A tryptophan on a helix near the C terminus of the target, a transposase IS200-like domain-containing protein from Chloroflexota, marked the site addressed by a 76-residue minibinder. All structures were computed, and every effect on binding described here came from calculation rather than experiment.

Target sequence: MELFKEYRHYPPHLFRPNAIYVITGSTINKRHLLDSNEKKKFLCETLFERASQFNWQLEAWACLSNHYHFIARAPENASTMTDLIRAVHSLSARYINSVDNQTGRRVWWNYWDFCIKDEKSYLSILRYVHENPVKHGVVERAEDYPFSSYLWFREVTESDKREEVLSMSLDQSYIYDDF

Starting binder sequence: MMYPPEDIKQRLIKAVEDRIKETKDPETKKKLRKLLEEVKAVKPENYTEAFAYNILGKLTFKLEFIIADDKEKAAQ

Predicted complex (target, then binder):
């Protein structure tokens, strides 16, 4: 079913076989429950481990005190996104609640995903993810925030591509972002 | 990202080596040298592309955490 849709709707030379998504998760009532470096570290590490388990390729991330954004390339079947996010939320909630002595507390509200369909959108969302801590006033410069992929981006991207990303619009009003 | 995992690996090696040169704290240097050995040990050909990317991304995250911890020590 999806193969017929993909085959019928996309020129072969413009599309990769694996879809790319930006995914945002938010804590219940926008609570800043990831309020320590250790909690953010655990969330990021869990994301890497579970993404590897489900063959999702992580290309960018930002983990803030009450939400996260990441960009990931799906395996052949993107329906495993549900399993990935369920695992990340379950494991991180258990850890956060253990540290806070709050057994049974609901940590996560929901998550949202958006399929990224073209290169311009990808570069714009990439900038948005890395600039999110600056947008929320957590740091003055993206390079000062350790719980994001900004260092990864800066070290692995050629200078002309890096300049192209940094010139993109930050207007991503369709991405949930309450802080 | 857009680069083969081996290219990403080499770029990460350089980043860690540069940080080692910039770091004054002996404990932080030791952590960075251990991280450098972990990065060098990654053999991207032994993994799927997704696994190779995620392993290198996790090691980049380790680098960022070591840097953040070093900044905290320097601010004391």
């Amino acid at each position: 079913m999806e193969l017929f849709k993909e085959y019928r709707h996309y020129p072969p030379h413009l599309f990769r076989p694996n879809a790319i998504y930006v995914i945002t998760g938010s804590t219940i009532n926008k609570r800043h429950l990831l309020d320590s470096n250790e909690k953010k570290k655990f969330l990021c590490e869990t994301l890497f481990e579970r993404a590897s388990q489900f063959n999702w390729q992580l290309e960018a991330w930002a983990c803030l005190s009450n939400h996260y954004h990441f960009i990931a390339r799906a395996p052949e079947n993107a329906s495993t996104m549900t399993d990935l996010i369920r695992a990340v939320h379950s494991l991180s909630a258990r850890y956060i609640n253990s540290v806070d002595n709050q057994t049974g507390r609901r940590v996560w509200w929901n998550y949202w995903d958006f399929c990224i369909k073209d290169e311009k959108s990808y570069l714009s969302i990439l900038r948005y993810v890395h600039e999110n801590p600056v947008k929320h006033g957590v740091v003055e410069r993206a390079e000062d925030y350790p719980f994001s992929s900004y260092l990864w981006f800066r070290e692995v991207t050629e200078s002309d591509k890096r300049e192209e990303v940094l010139s993109m619009s930050l207007d991503q009003s369709y991405i949930y972002d309450d802080f | 990202m857009m680069y083969p995992p081996e290219d990403i690996k080499q770029r990460l090696i350089k980043a860690v080596e540069d940080r080692i040169k910039e770091t004054k704290d002996p404990e932080t240097k030791k952590k960075l040298r251990k991280l450098l050995e972990e990065v060098k040990a990654v053999k991207p050909e032994n993994y799927t592309e997704a696994f190779a990317y995620n392993i290198l991304g996790k090691l980049t995250f380790k680098l960022e955490f070591i840097i953040a911890d070093d900044k905290e020590k320097a601010a004391q």

The binder initially laid helix 3 across the site, from target Q57 to K41 and P146, passing that tryptophan, W152. Its N-terminal loop and helix 1 lay mainly against target residues W152 to E158. Each design carried one swap in the template, meaning the best binder up to that point.

The swap A50Y, in binder helix 3, lowered predicted affinity. Alanine had rested against target Q57, and tyrosine reached N55 as well. Contacts shifted elsewhere, with some gained but those of binder R11 and A15 lost, so accommodating the ring may have displaced helix 1.

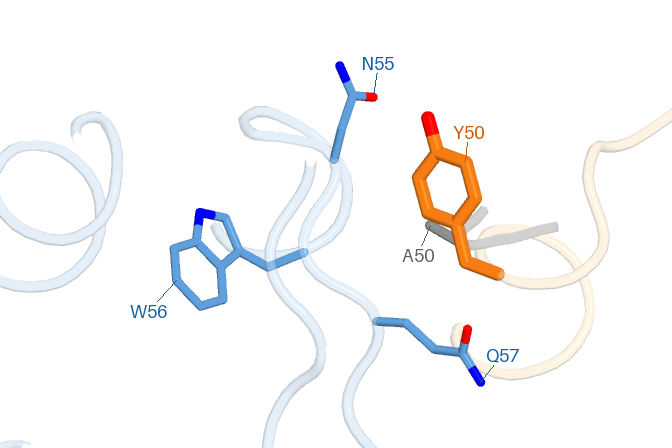
A50Y beside target N55, W56 and Q57, with the old side chain in gray, the new one in orange and target residues in blue. Throughout, dashed lines are the polar contacts of just the one model drawn; a bond that most other predictions lack is treated as absent in the text.

With I8W, in helix 1, the binder was predicted to bind much worse. Tryptophan kept the isoleucine's contact with target W152 and added V156, but binder A15 parted from target E155. The bulky indole probably held the helix away from the surface.

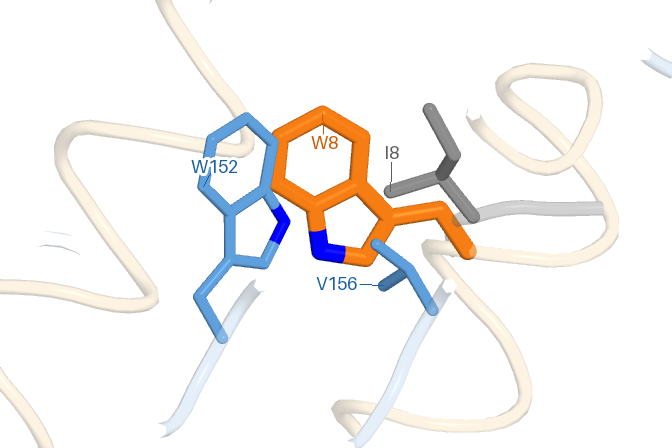
I8W with target W152 and V156.

Predicted affinity increased with I8A at the same position. Alanine touched target V156 instead of W152, while binder M1 gained contacts with target L123 and K161 and a backbone hydrogen bond to E158. Binder Y3, R11 and A15 each lost an interaction. Together with the tryptophan result, this suggested that a small side chain let the N terminus settle more favorably. This design became the template.

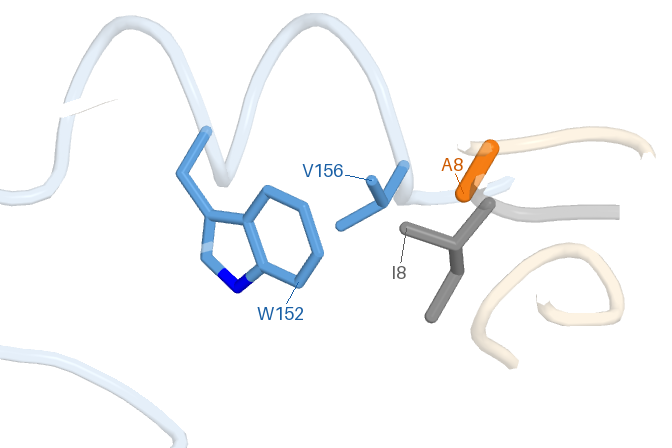
I8A with target W152 and V156.

In helix 3, F61Y was predicted to destabilize the complex greatly. Phenylalanine had sat among target K41, C44, E45, F48 and F147. Tyrosine formed a hydrogen bond to the backbone of target K40 but lost K41 and E45, and binder D69 came near the like-charged target E38. The largely nonpolar pocket seemed poorly suited to an added hydroxyl, even one with a partner.

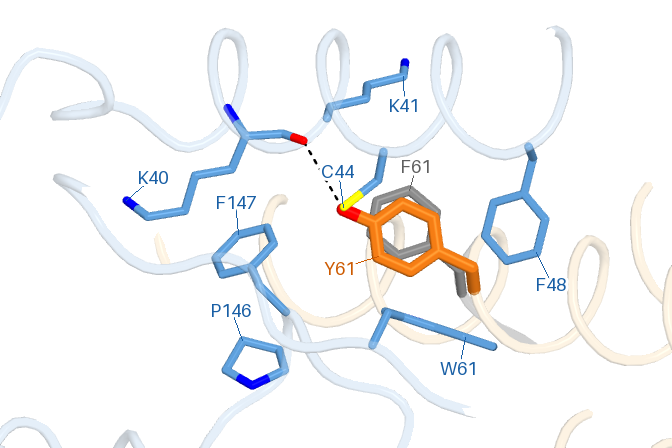
F61Y among target residues including K40, K41, C44, F48 and F147.

The Y53K design was far less likely to bind, by the model. In the template, this helix 3 tyrosine lay against target Q57 and W152. The lysine variant could not be placed reliably, leaving its contacts unknown, but a flexible, charged chain was presumably a poor substitute for a flat ring.

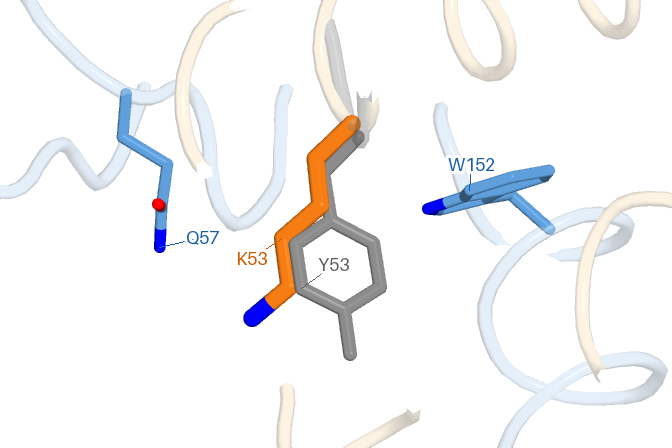
Y53K with target Q57 and W152.

Y53H gave a lower predicted affinity than the template. Histidine retained target Q57 but no longer reached W152, although binder N54 gained packing against target L58. Both swaps at position 53 were consistent with a need for an aromatic ring large enough to span Q57 and W152.

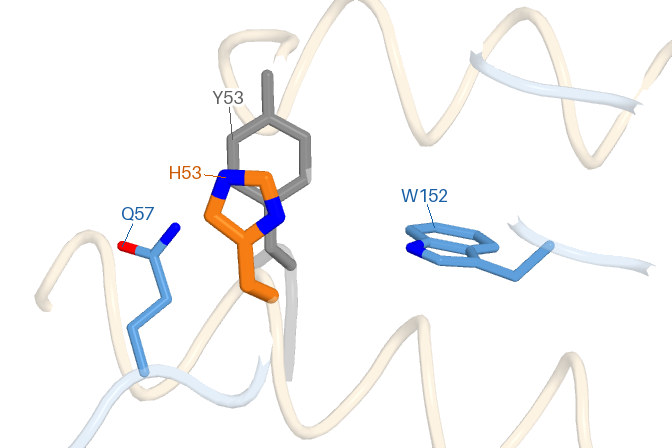
Y53H with target Q57 and W152.

Predicted affinity was essentially unchanged by F51D, in helix 3. Phenylalanine had leaned on target S52, which aspartate only grazed. That contact apparently contributed little, and the swap was not carried forward.

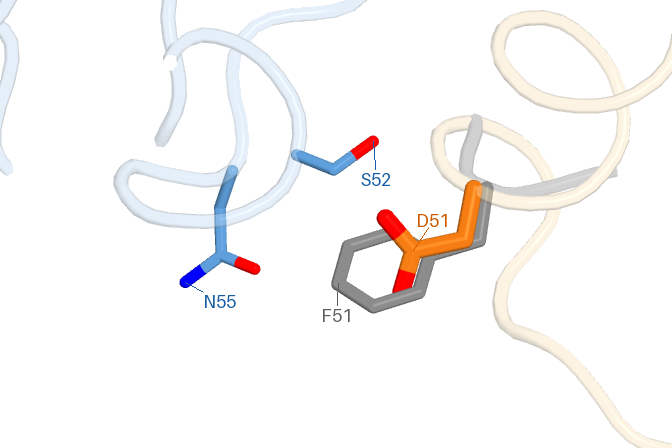
F51D near target S52 and N55.

The binder carrying L56M, also in helix 3, was predicted to bind worse. Leucine and methionine both contacted target W152, so the contacts alone did not explain the difference. The more flexible methionine may have fitted the indole less snugly.

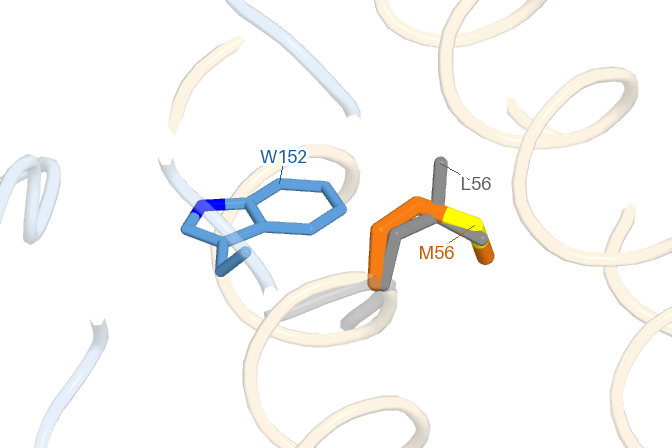
L56M against target W152.

A75K, at the C-terminal end of helix 3, left predicted binding about the same. Neither alanine nor lysine made a lasting contact with the target, as expected of a position outside the interface. The template kept its alanine.

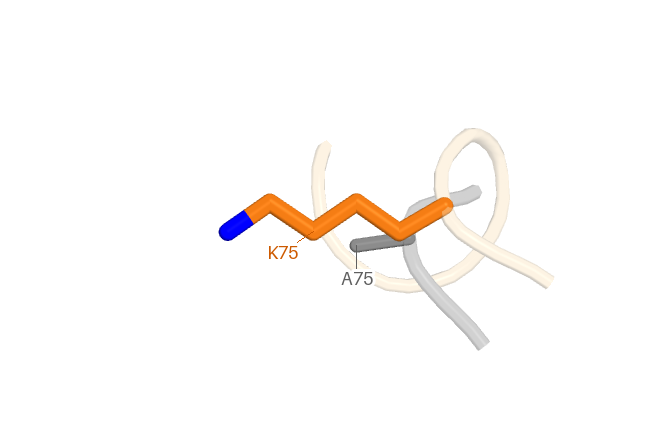
A75K, with no target residue near enough to be drawn.

Predicted affinity decreased sharply with L56N. No dependable binding arrangement emerged for this design. Leucine had offered target W152 a nonpolar surface, which a polar amide of similar size probably could not replace.

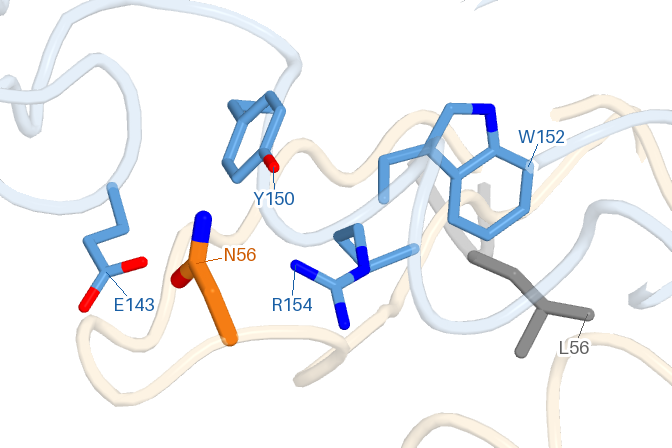
L56N superimposed on the template's pose, with target E143, Y150, W152 and R154.

By the model, F61E made binding far less likely. The binder's position on the target became uncertain, so no new contacts could be assigned. Glutamate removed the ring that had met target C44, F48 and F147, and would have brought a negative charge near E45. As with tyrosine, the pocket appeared to disfavor polar groups.

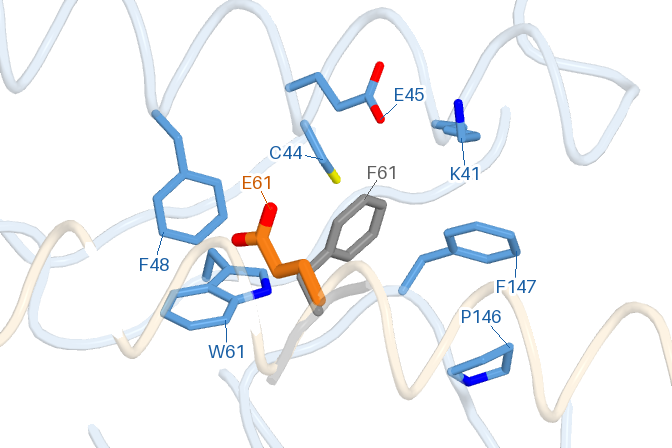
F61E superimposed on the template's pose, with target residues including K41, C44, E45, F48 and F147.

The L56I design was predicted to bind much worse. Isoleucine still touched target W152, but binder M1 lost target Y122 and binder A8 lost target V156. Branching next to the backbone may have altered how helix 3 sat and disturbed the N-terminal region. The three swaps at this position suggested that leucine's shape mattered along with its hydrophobicity.

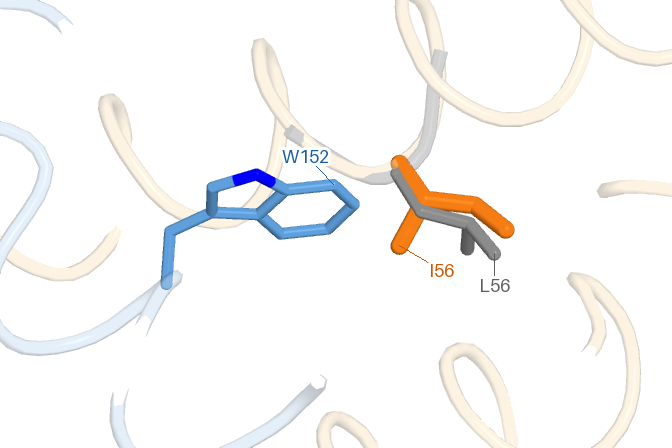
L56I against target W152.

In helix 1, R11A was predicted to destabilize the complex. Arginine and alanine each made only glancing contact with target E155, leaving no clear structural explanation. A longer-range attraction between the arginine and that glutamate may have been lost.

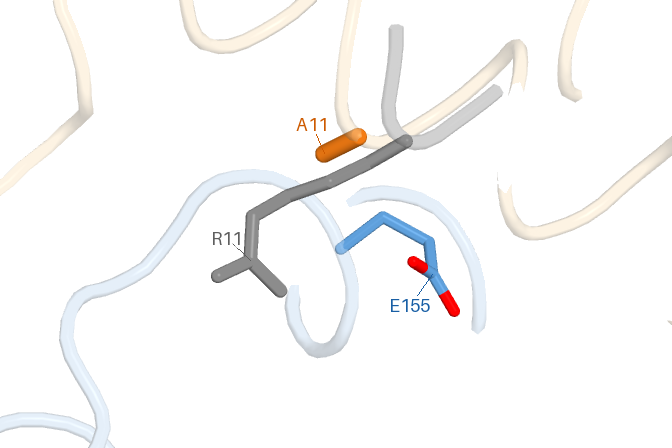
R11A near target E155.

F65L, in helix 3, produced a large increase in predicted affinity. Phenylalanine had contacted target N37, K41 and F147, whereas leucine kept only K41 and F147. The smaller aliphatic side chain possibly fitted more easily between the lysine's hydrocarbon stem and the aromatic ring. This design, I8A+F65L, became the template.

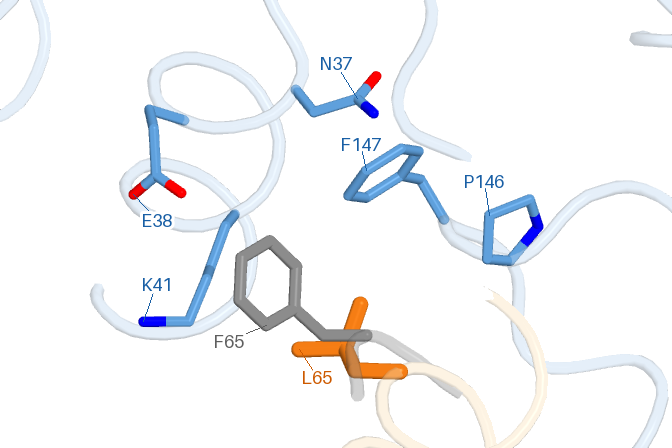
F65L with target N37, E38, K41, P146 and F147.

Added to that template, L12I in helix 1 gave a higher predicted affinity. Leucine had made no consistent contact with the target, while isoleucine rested against E155. Binder A15 also regained target E155, and binder Y3 formed a hydrogen bond to the backbone of target S159. The changed branching may have seated helix 1 and the preceding loop more closely, and the swap was kept.

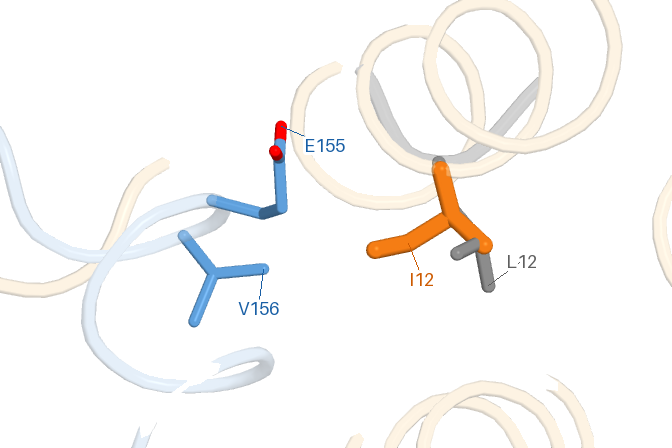
L12I with target E155 and V156.

The best design overall was I8A+L12I+F65L. It was predicted to bind far better than the starting binder, and its interface was modelled with confidence.

Final binder sequence: MMYPPEDAKQRIIKAVEDRIKETKDPETKKKLRKLLEEVKAVKPENYTEAFAYNILGKLTFKLELIIADDKEKAAQ

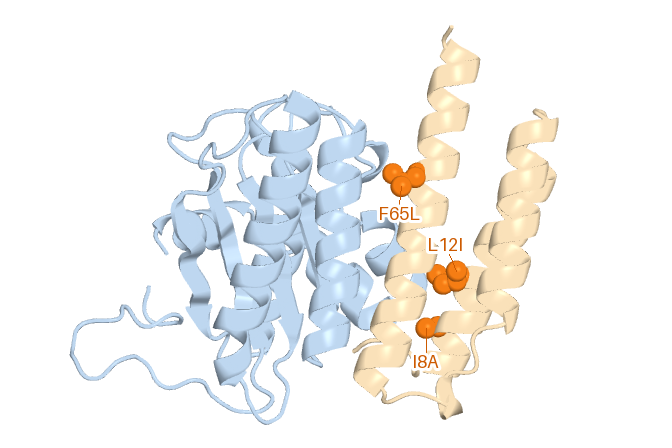
The whole final complex, with the target in pale blue, the binder in pale orange and the side chains changed by I8A+L12I+F65L as orange spheres.

Taken together, the predictions favored a binder whose helix 3 covered two largely nonpolar patches of the target. The patch around target K41, C44, F48 and F147 was best served by phenylalanine at binder position 61 and leucine at 65. Target W152 was best matched by leucine at 56 and by tyrosine at 53, which also reached Q57. In helix 1, the preferred residues were a small alanine at 8 facing target V156, a branched isoleucine at 12 facing E155, and arginine rather than alanine at 11. Polar contacts completed the modelled interface but were not varied: binder N54 formed hydrogen bonds to target S52 and the backbone of W56 and L58, and binder K58 and K71 formed salt bridges with target E49 and D144, respectively.

Binder positions 51 and 75 each tolerated the charged residue tried there. The predictions disfavored large aromatic rings at 8 and 50, polar or charged groups at 56 and 61, lysine or histidine at 53, and even methionine or isoleucine in place of the leucine against target W152.